The starting design is a 124-residue nanobody that sits with its CDR3 along a strand of the target and its CDR2 alongside. The target is an ArsR family transcriptional regulator from Bradyrhizobium, or possibly one domain of it.

Target sequence: METERPLETIRQDIGRHEKRKPLFNQYHRQMLDPLRDRDWVSSSKLPDHPGTTLALLRNGWMERRSTGEGVEYRMTEAGLTELSRPR

Starting nanobody: QVQLVESGGSLVQPGGSLRLSCAASGRTSSIAVVGWFRQAPGKEREFVAAISKLTGSTNYADSAKGRFTLSRDNTKNTVYLQMNSLKPDDTAVYYCAAISLYILAIDESEYDYWGQGTQVTVSS

This is the structural model for those sequences.
Amino acid sequence: METERPLETIRQDIGRHEKRKPLFNQYHRQMLDPLRDRDWVSSSKLPDHPGTTLALLRNGWMERRSTGEGVEYRMTEAGLTELSRPR
Amino acid sequence: QVQLVESGGSLVQPGGSLRLSCAASGRTSSIAVVGWFRQAPGKEREFVAAISKLTGSTNYADSAKGRFTLSRDNTKNTVYLQMNSLKPDDTAVYYCAAISLYILAIDESEYDYWGQGTQVTVSS
């Protein structure tokens, strides 16, 4: 029964739950710093870092919207909270 | 897995109002944005509106602005589309869709999960 264990062993993936919290790092800070006013900002005025952008959007620290002229980003309250924590 | 079920589609007269609901079940914590699309007979499916589950930010297509309003009830994992001043051109199957990123996307290809649709007919 090696499976996959069902059980959950599963179940056992417990330590993983604790480690699933994302870590806020210096690259996230660099991307969010220009967004401190919490306004929508055109993507053309921001760094082009696809992996960092995706992480910020997945974790809810930043959000994106499409406009008739392109895409804009804004830092969320959750992102500001993370950015405000001491290093 | 996420499942989305739309409800509320009906036959209404021009000028009427209707509220659609999109109820989510399954791994709903992975849903970041819910959007609505519609497809009229003989036309391509088009974006109507989207709302962020986290912030309540919205994005509306030009055809929806001023007449349609999105709202959410996160405790019920449900998003509502209130449609007012309905016109015959609003006749379509309306689909809700969801994406796991906080992107208020207008392109249907960015949406990961889709409902089966609910029919809205605006006719005399």
């Amino acid at each position: 029964m090696e499976t996959e264990r069902p059980l959950e062993t599963i179940r056992q993936d417990i330590g993983r739950h604790e480690k699933r919290k994302p870590l806020f790092n210096q690259y996230h800070r660099q991307m969010l710093d220009p967004l401190r006013d919490r306004d929508w900002v055109s993507s053309s005025k921001l760094p082009d870092h696809p992996g960092t952008t995706l992480a910020l959007l997945r974790n809810g620290w930043m959000e994106r919207r499409s406009t008739g002229e392109g895409v804009e980003y804004r830092m969320t309250e959750a992102g500001l909270t993370e950015l405000s924590r001491p290093r | 897995q996420v499942q989305l079920v739309e409800s509320g589609g009906s036959l209404v007269q021009p000028g009427g109002s209707l509220r659609l609901s999109c109820a989510a079940s399954g791994r709903t914590s992975s849903i970041a944005v819910v959007g609505w699309f519609r497809q009229a007979p003989g036309k391509e499916r088009e974006f109507v509106a989207a709302i962020s589950k986290l912030t309540g930010s919205t994005n509306y297509a030009d055809s929806a602005k001023g007449r349609f309003t999105l709202s959410r009830d996160n405790t019920k994992n449900t998003v509502y589309l209130q449609m007012n001043s309905l016109k015959p051109d609003d006749t379509a199957v309306y689909y809700c869709a969801a994406i796991s990123l906080y992107i208020l996307a207008i392109d249907e290809s960015e949406y990961d999960y889709w409902g089966q649709g609910t029919q809205v007919t605006v006719s005399s």

Numbering runs sequentially along each chain, without an antibody scheme. All structures and binding outcomes here are computed predictions, not measured results.

In CDR3, Y102 and L104 pair their backbones with that of target R64, and Y102 also bonds to the backbone of target L57 in a nearby helix. Binder L101 and I103 lie against that helix, I106 rests on target S66, and E110 forms a salt bridge with target R64. From CDR2, T55 and S57 hydrogen-bond to target E63, with S57 also reaching target R74. Each mutant is built on the best design so far, the baseline, and compared with it.

The first mutant combines R to Y at position 27 with T to I at position 55. R27, in CDR1, has no lasting target contact, whereas T55 bonds to target E63 and packs against E63 and T76. The pair is disfavored by the calculation. Y27 finds no regular partner either, I55 keeps the packing without the hydrogen bond, and binder L54 loses touch with target G60. Removing a hydroxyl beside a carboxylate is a likely cost, though the two mutations are not separated.

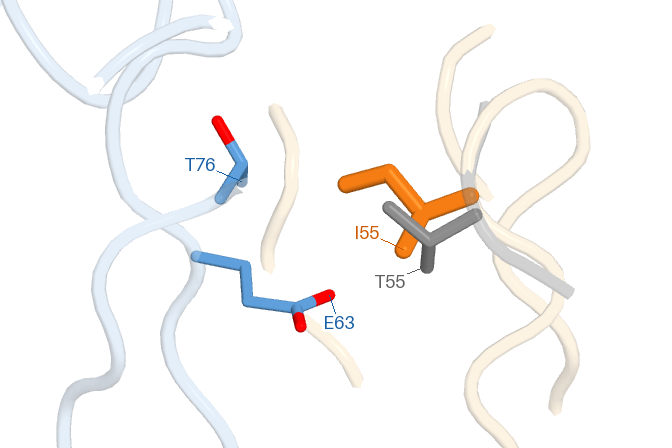
T to I at position 55 beside target E63 and T76, with the old side chain gray, the new one orange and target residues blue. These views use one predicted model apiece and draw its polar contacts as dashes; the description keeps to bonds found in a majority of the models.

Next comes L to V at position 101, where the CDR3 leucine lies against L54 and R58 of the target helix. Computed binding goes down. Valine retains target R58 and touches target I14, but gives up target L54. The shorter side chain probably covers this face of the helix less well.

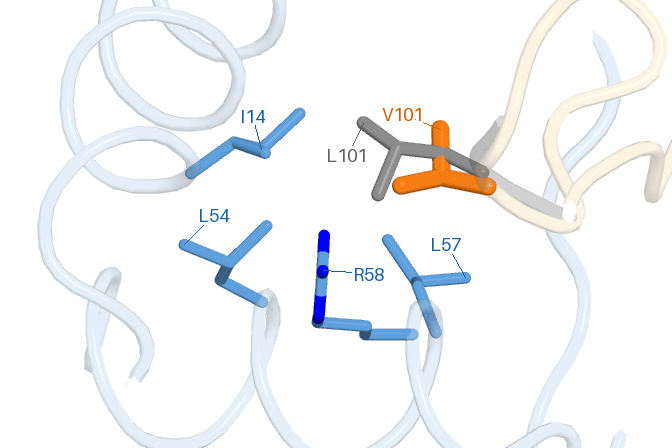
L to V at position 101, with target I14, L54, L57 and R58.

Besides making its backbone bonds, binder Y102 packs against target G60 and E63. Changing Y to N at position 102 comes out behind in the prediction. Asparagine keeps the bond to target R64 and the contact with E63, and adds a bond to the backbone of target M62. However, the L57 bond disappears, and neither this residue nor binder L54 now rests on target G60. A small amide seems a poor replacement for a ring that fits closely over a glycine.

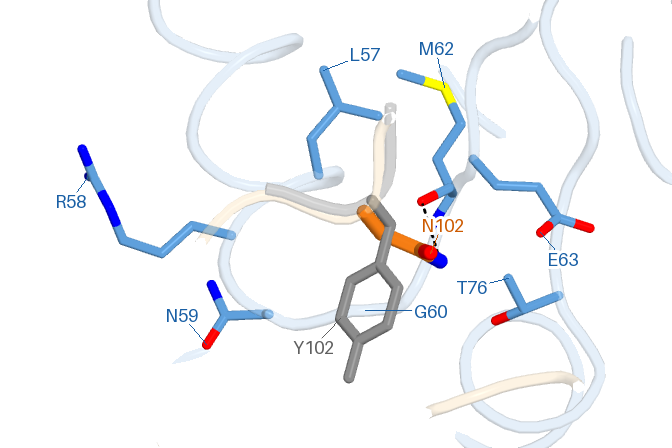
Y to N at position 102, with target residues including L57, G60, M62 and E63.

In CDR2, binder N59 hydrogen-bonds to the backbone of target S66. The mutation N to Q at position 59 is predicted to stabilize the complex, and it enters the baseline. Glutamine bonds to the same backbone, and its extra methylene may let the amide reach it more comfortably.

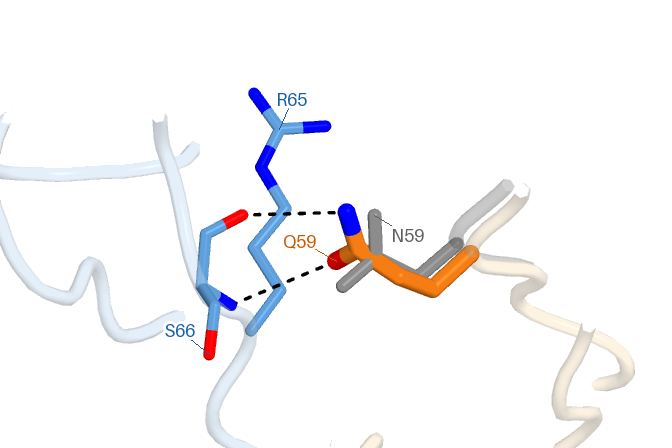
N to Q at position 59, beside target R65 and S66.

E to W at position 110 replaces the CDR3 glutamate that pairs with target R64. This mutant scores far below the baseline, and the calculation cannot place it reliably on the target. Tryptophan removes the negative charge and adds considerable bulk, and either could unsettle the loop.

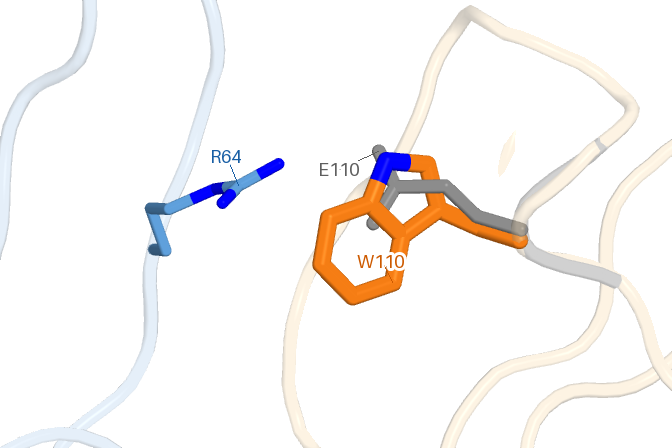
E to W at position 110, shown with target R64.

Two residues then change together: Q to N at position 59, and I to S at position 106. Q59 bonds to the backbone of target S66, while I106 packs against that residue. Computed binding drops sharply. Both replacements only graze S66, suggesting that shortening them releases this end of the strand. Asparagine is already the less favored choice at 59, so the loss cannot all be assigned to the serine.

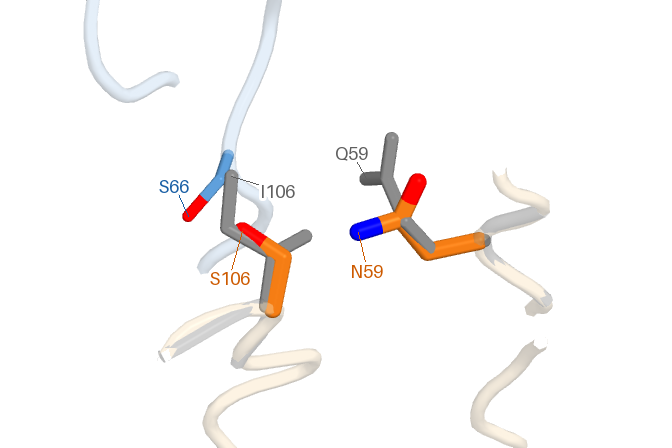
Q to N at position 59 and I to S at position 106, around target S66.

Y to F at position 102 removes just the hydroxyl from the residue lying over target G60 and E63. The prediction is essentially unchanged, and the baseline keeps tyrosine. Phenylalanine preserves that packing and the backbone bonds to target L57 and R64, suggesting that the ring matters and the hydroxyl contributes little.

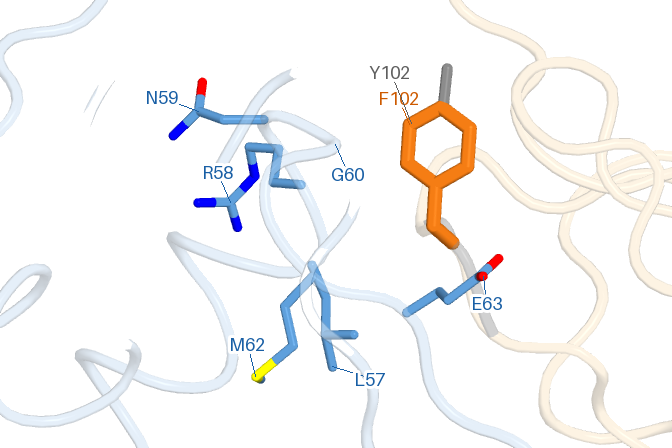
Y to F at position 102, with target L57, G60, E63 and their neighbors.

Another mutant pairs S to K at position 52 with L to N at position 104. S52, in CDR2, only brushes target E63, while L104 shares a backbone bond with target R64 and leans on R65. The calculation strongly disfavors the combination and gives no dependable binding arrangement. Lysine might seem a natural partner for E63, but it may not fit, and asparagine offers less nonpolar surface to R65. Either mutation could be responsible.

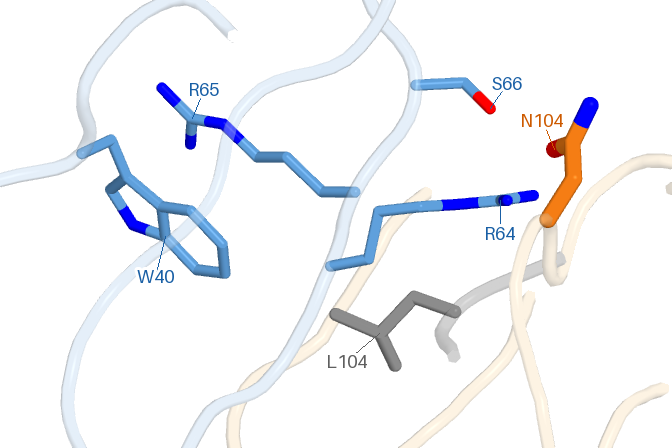
L to N at position 104, with target W40, R64, R65 and S66.

S to N at position 52 is then combined with Q to N at position 59, altering both the light contact with target E63 and the residue bonded to target S66. The mutant scores below the baseline. N52 gains a hydrogen bond to E63, but binder N59 hardly reaches S66. The loss at 59 plausibly outweighs whatever the new bond provides.

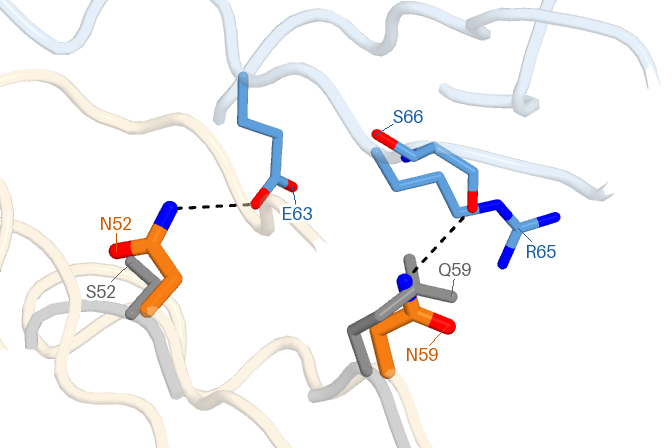
S to N at position 52 and Q to N at position 59, near target E63, R65 and S66.

Y to W at position 102 enlarges the ring that covers target G60 and E63. Computed binding falls steeply, and the nanobody's position becomes uncertain. Since phenylalanine is tolerated and asparagine disfavored, the site appears to suit a single aromatic ring, with too little room for an indole.

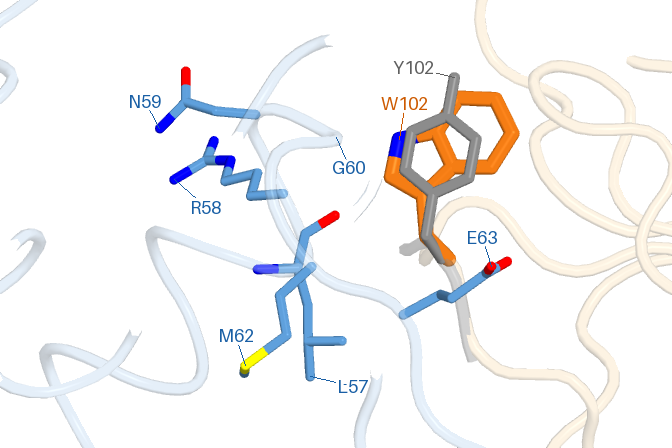
Y to W at position 102, near target L57, G60, M62 and E63.

L to W at position 54 replaces the CDR2 residue that rests on target G60. Computed binding goes up, and W54 joins Q59 in the baseline. The tryptophan makes no persistent target contact in this model, so the contacts leave the gain unexplained.

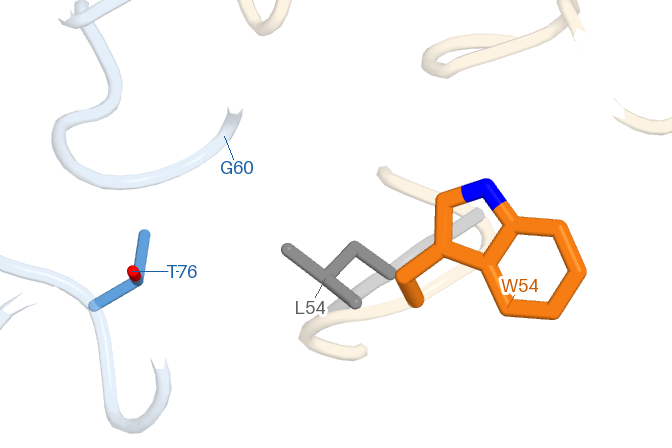
L to W at binder position 54, with target G60 and T76.

Near the start of CDR3, I99 has no regular partner on the target. With I to L at position 99, the mutant scores about level with the baseline, and isoleucine stays. Leucine does not engage the target either, and presumably disturbs the loop very little.

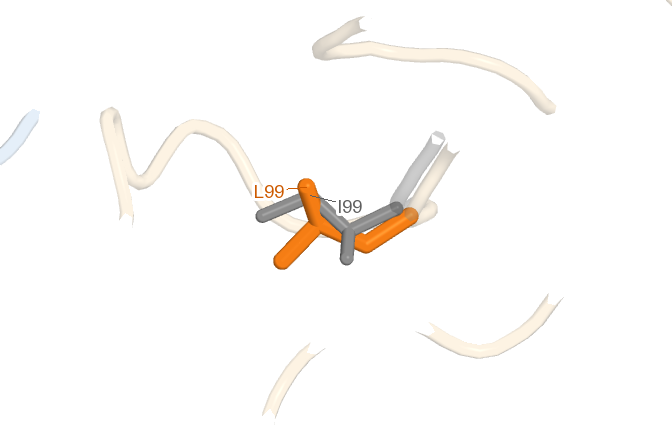
I to L at position 99, with no target residue near enough to be drawn.

The following mutant carries R to D at position 27 and L to R at position 104. R27 makes no sustained target contact, while L104 lies along target R64 and R65. Together the mutations are predicted to destabilize the complex severely, and no trustworthy placement emerges. An arginine at 104 could be repelled by those target arginines, though the charge reversal in CDR1 may also contribute.

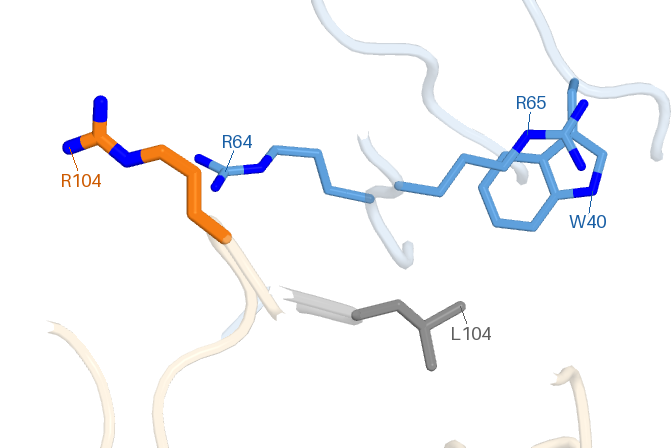
L to R at position 104, among target W40, R64 and R65.

S to T at position 100 adds a methyl group to a CDR3 residue that just skims target R58. This mutant comes out far behind in the prediction. Threonine holds no consistent target contact, but losing so faint a touch hardly explains the effect. Branching next to the backbone may distort the loop.

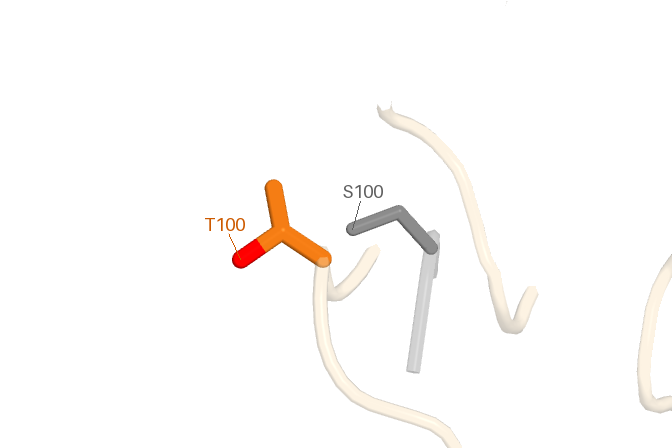
S to T at position 100, with no target residue within drawing range.

Next, S to N at position 52 comes with I to N at position 99. S52 lightly touches target E63, and I99 lacks a stable target partner. The pair is favored by the calculation, and both mutations enter the baseline. N52 bonds to E63, while N99 remains unengaged. The nanobody also shifts and meets the target's N-terminal segment: binder S30 gains a backbone hydrogen bond to target R5, and W54 packs against target R5 and P6. This broader interface may explain the gain, but neither mutation can be credited alone.

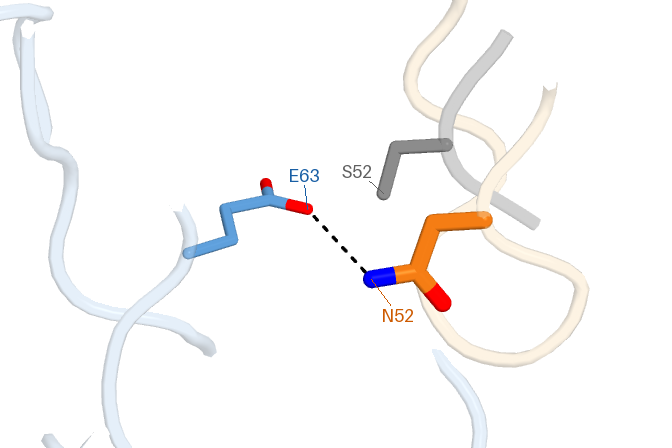
S to N at position 52, beside target E63.

I to L at position 106 reshapes the side chain resting on target S66. Computed binding holds about steady, so isoleucine is kept. Leucine maintains that packing, although binder S30 loses its bond to target R5. Either hydrophobic side chain seems adequate here.

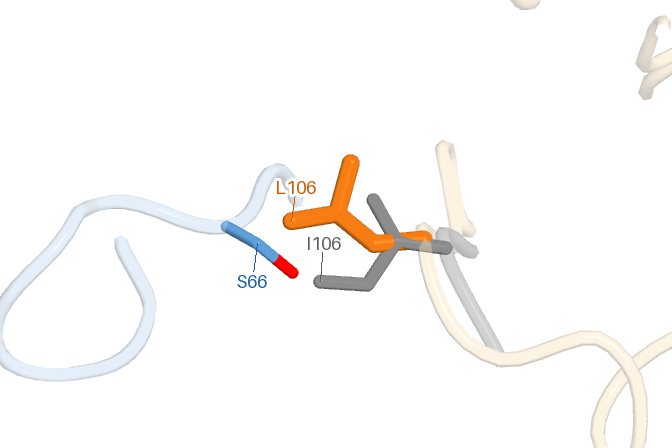
I to L at position 106, beside target S66.

Binder T55 now lies against target E2, E63 and T76, and still bonds to E63. T to R at position 55 scores far below the baseline, with no well-defined placement. Despite the nearby glutamates, arginine is probably too long for a site where threonine both packs and bonds.

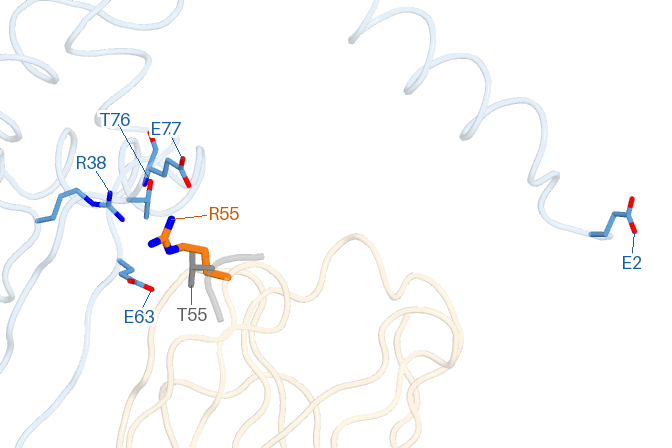
T to R at position 55, with target E2, R38, E63, T76 and E77.

S to H at position 30 is then paired with T to R at position 55, changing the CDR1 residue bonded to target R5 and the threonine bonded to target E63. The calculation heavily disfavors this mutant and leaves its orientation unresolved. The arginine alone produces a large predicted loss, so little can be inferred about the histidine.

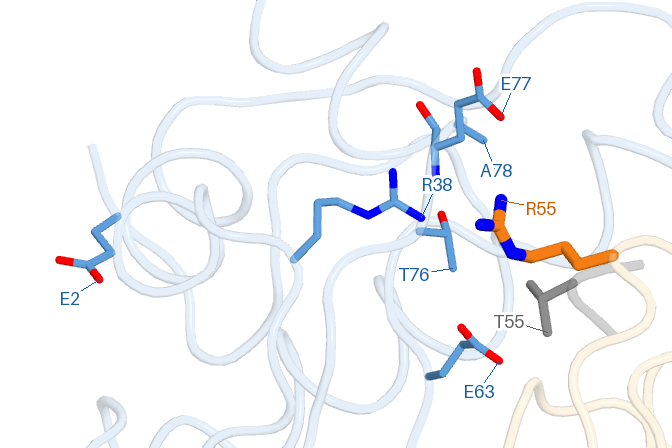
T to R at position 55, among target E2, R38, E63, T76, E77 and A78.

The best design carries S to N at position 52, L to W at position 54, N to Q at position 59 and I to N at position 99. It comes out far ahead of the start in the prediction, with a confidently modelled interface.

Final nanobody: QVQLVESGGSLVQPGGSLRLSCAASGRTSSIAVVGWFRQAPGKEREFVAAINKWTGSTQYADSAKGRFTLSRDNTKNTVYLQMNSLKPDDTAVYYCAANSLYILAIDESEYDYWGQGTQVTVSS

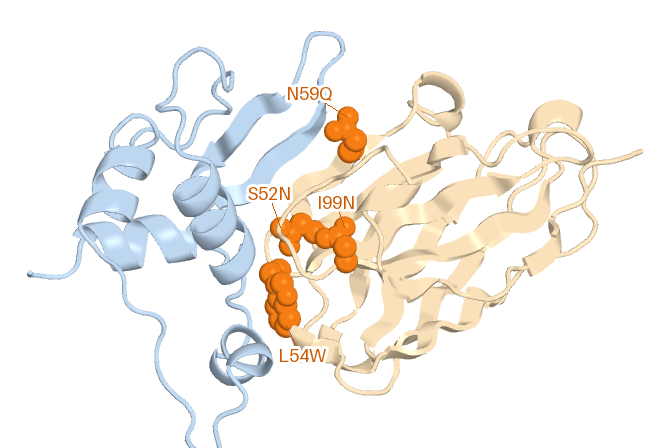
The final complex, with the target pale blue, the binder pale orange and side chains that differ from the start as orange spheres.

Against this target, the predictions favor a CDR3 that pairs its backbone with target L57 and R64 and surrounds those bonds with nonpolar packing. That means leucine over valine at 101, tyrosine or phenylalanine at 102, and isoleucine or leucine at 106. Binder I103 and L104 complete this surface, although neither is changed alone. Glutamate at 110 complements target R64, and serine at 100 ends with a backbone hydrogen bond to target R5.

In CDR2, the favored design surrounds target E63 with compact hydrogen-bonding side chains, N52, T55 and S57, and reaches target S66 with glutamine at 59. Tryptophan at 54 ultimately lies along target T3 to P6 and bonds to the backbone of T3. The predictions argue against arginine at 55, threonine at 100, asparagine or tryptophan at 102, and tryptophan at 110. On the weaker evidence of paired mutations, they also discourage lysine at 52, isoleucine at 55, asparagine or arginine at 104, and serine at 106.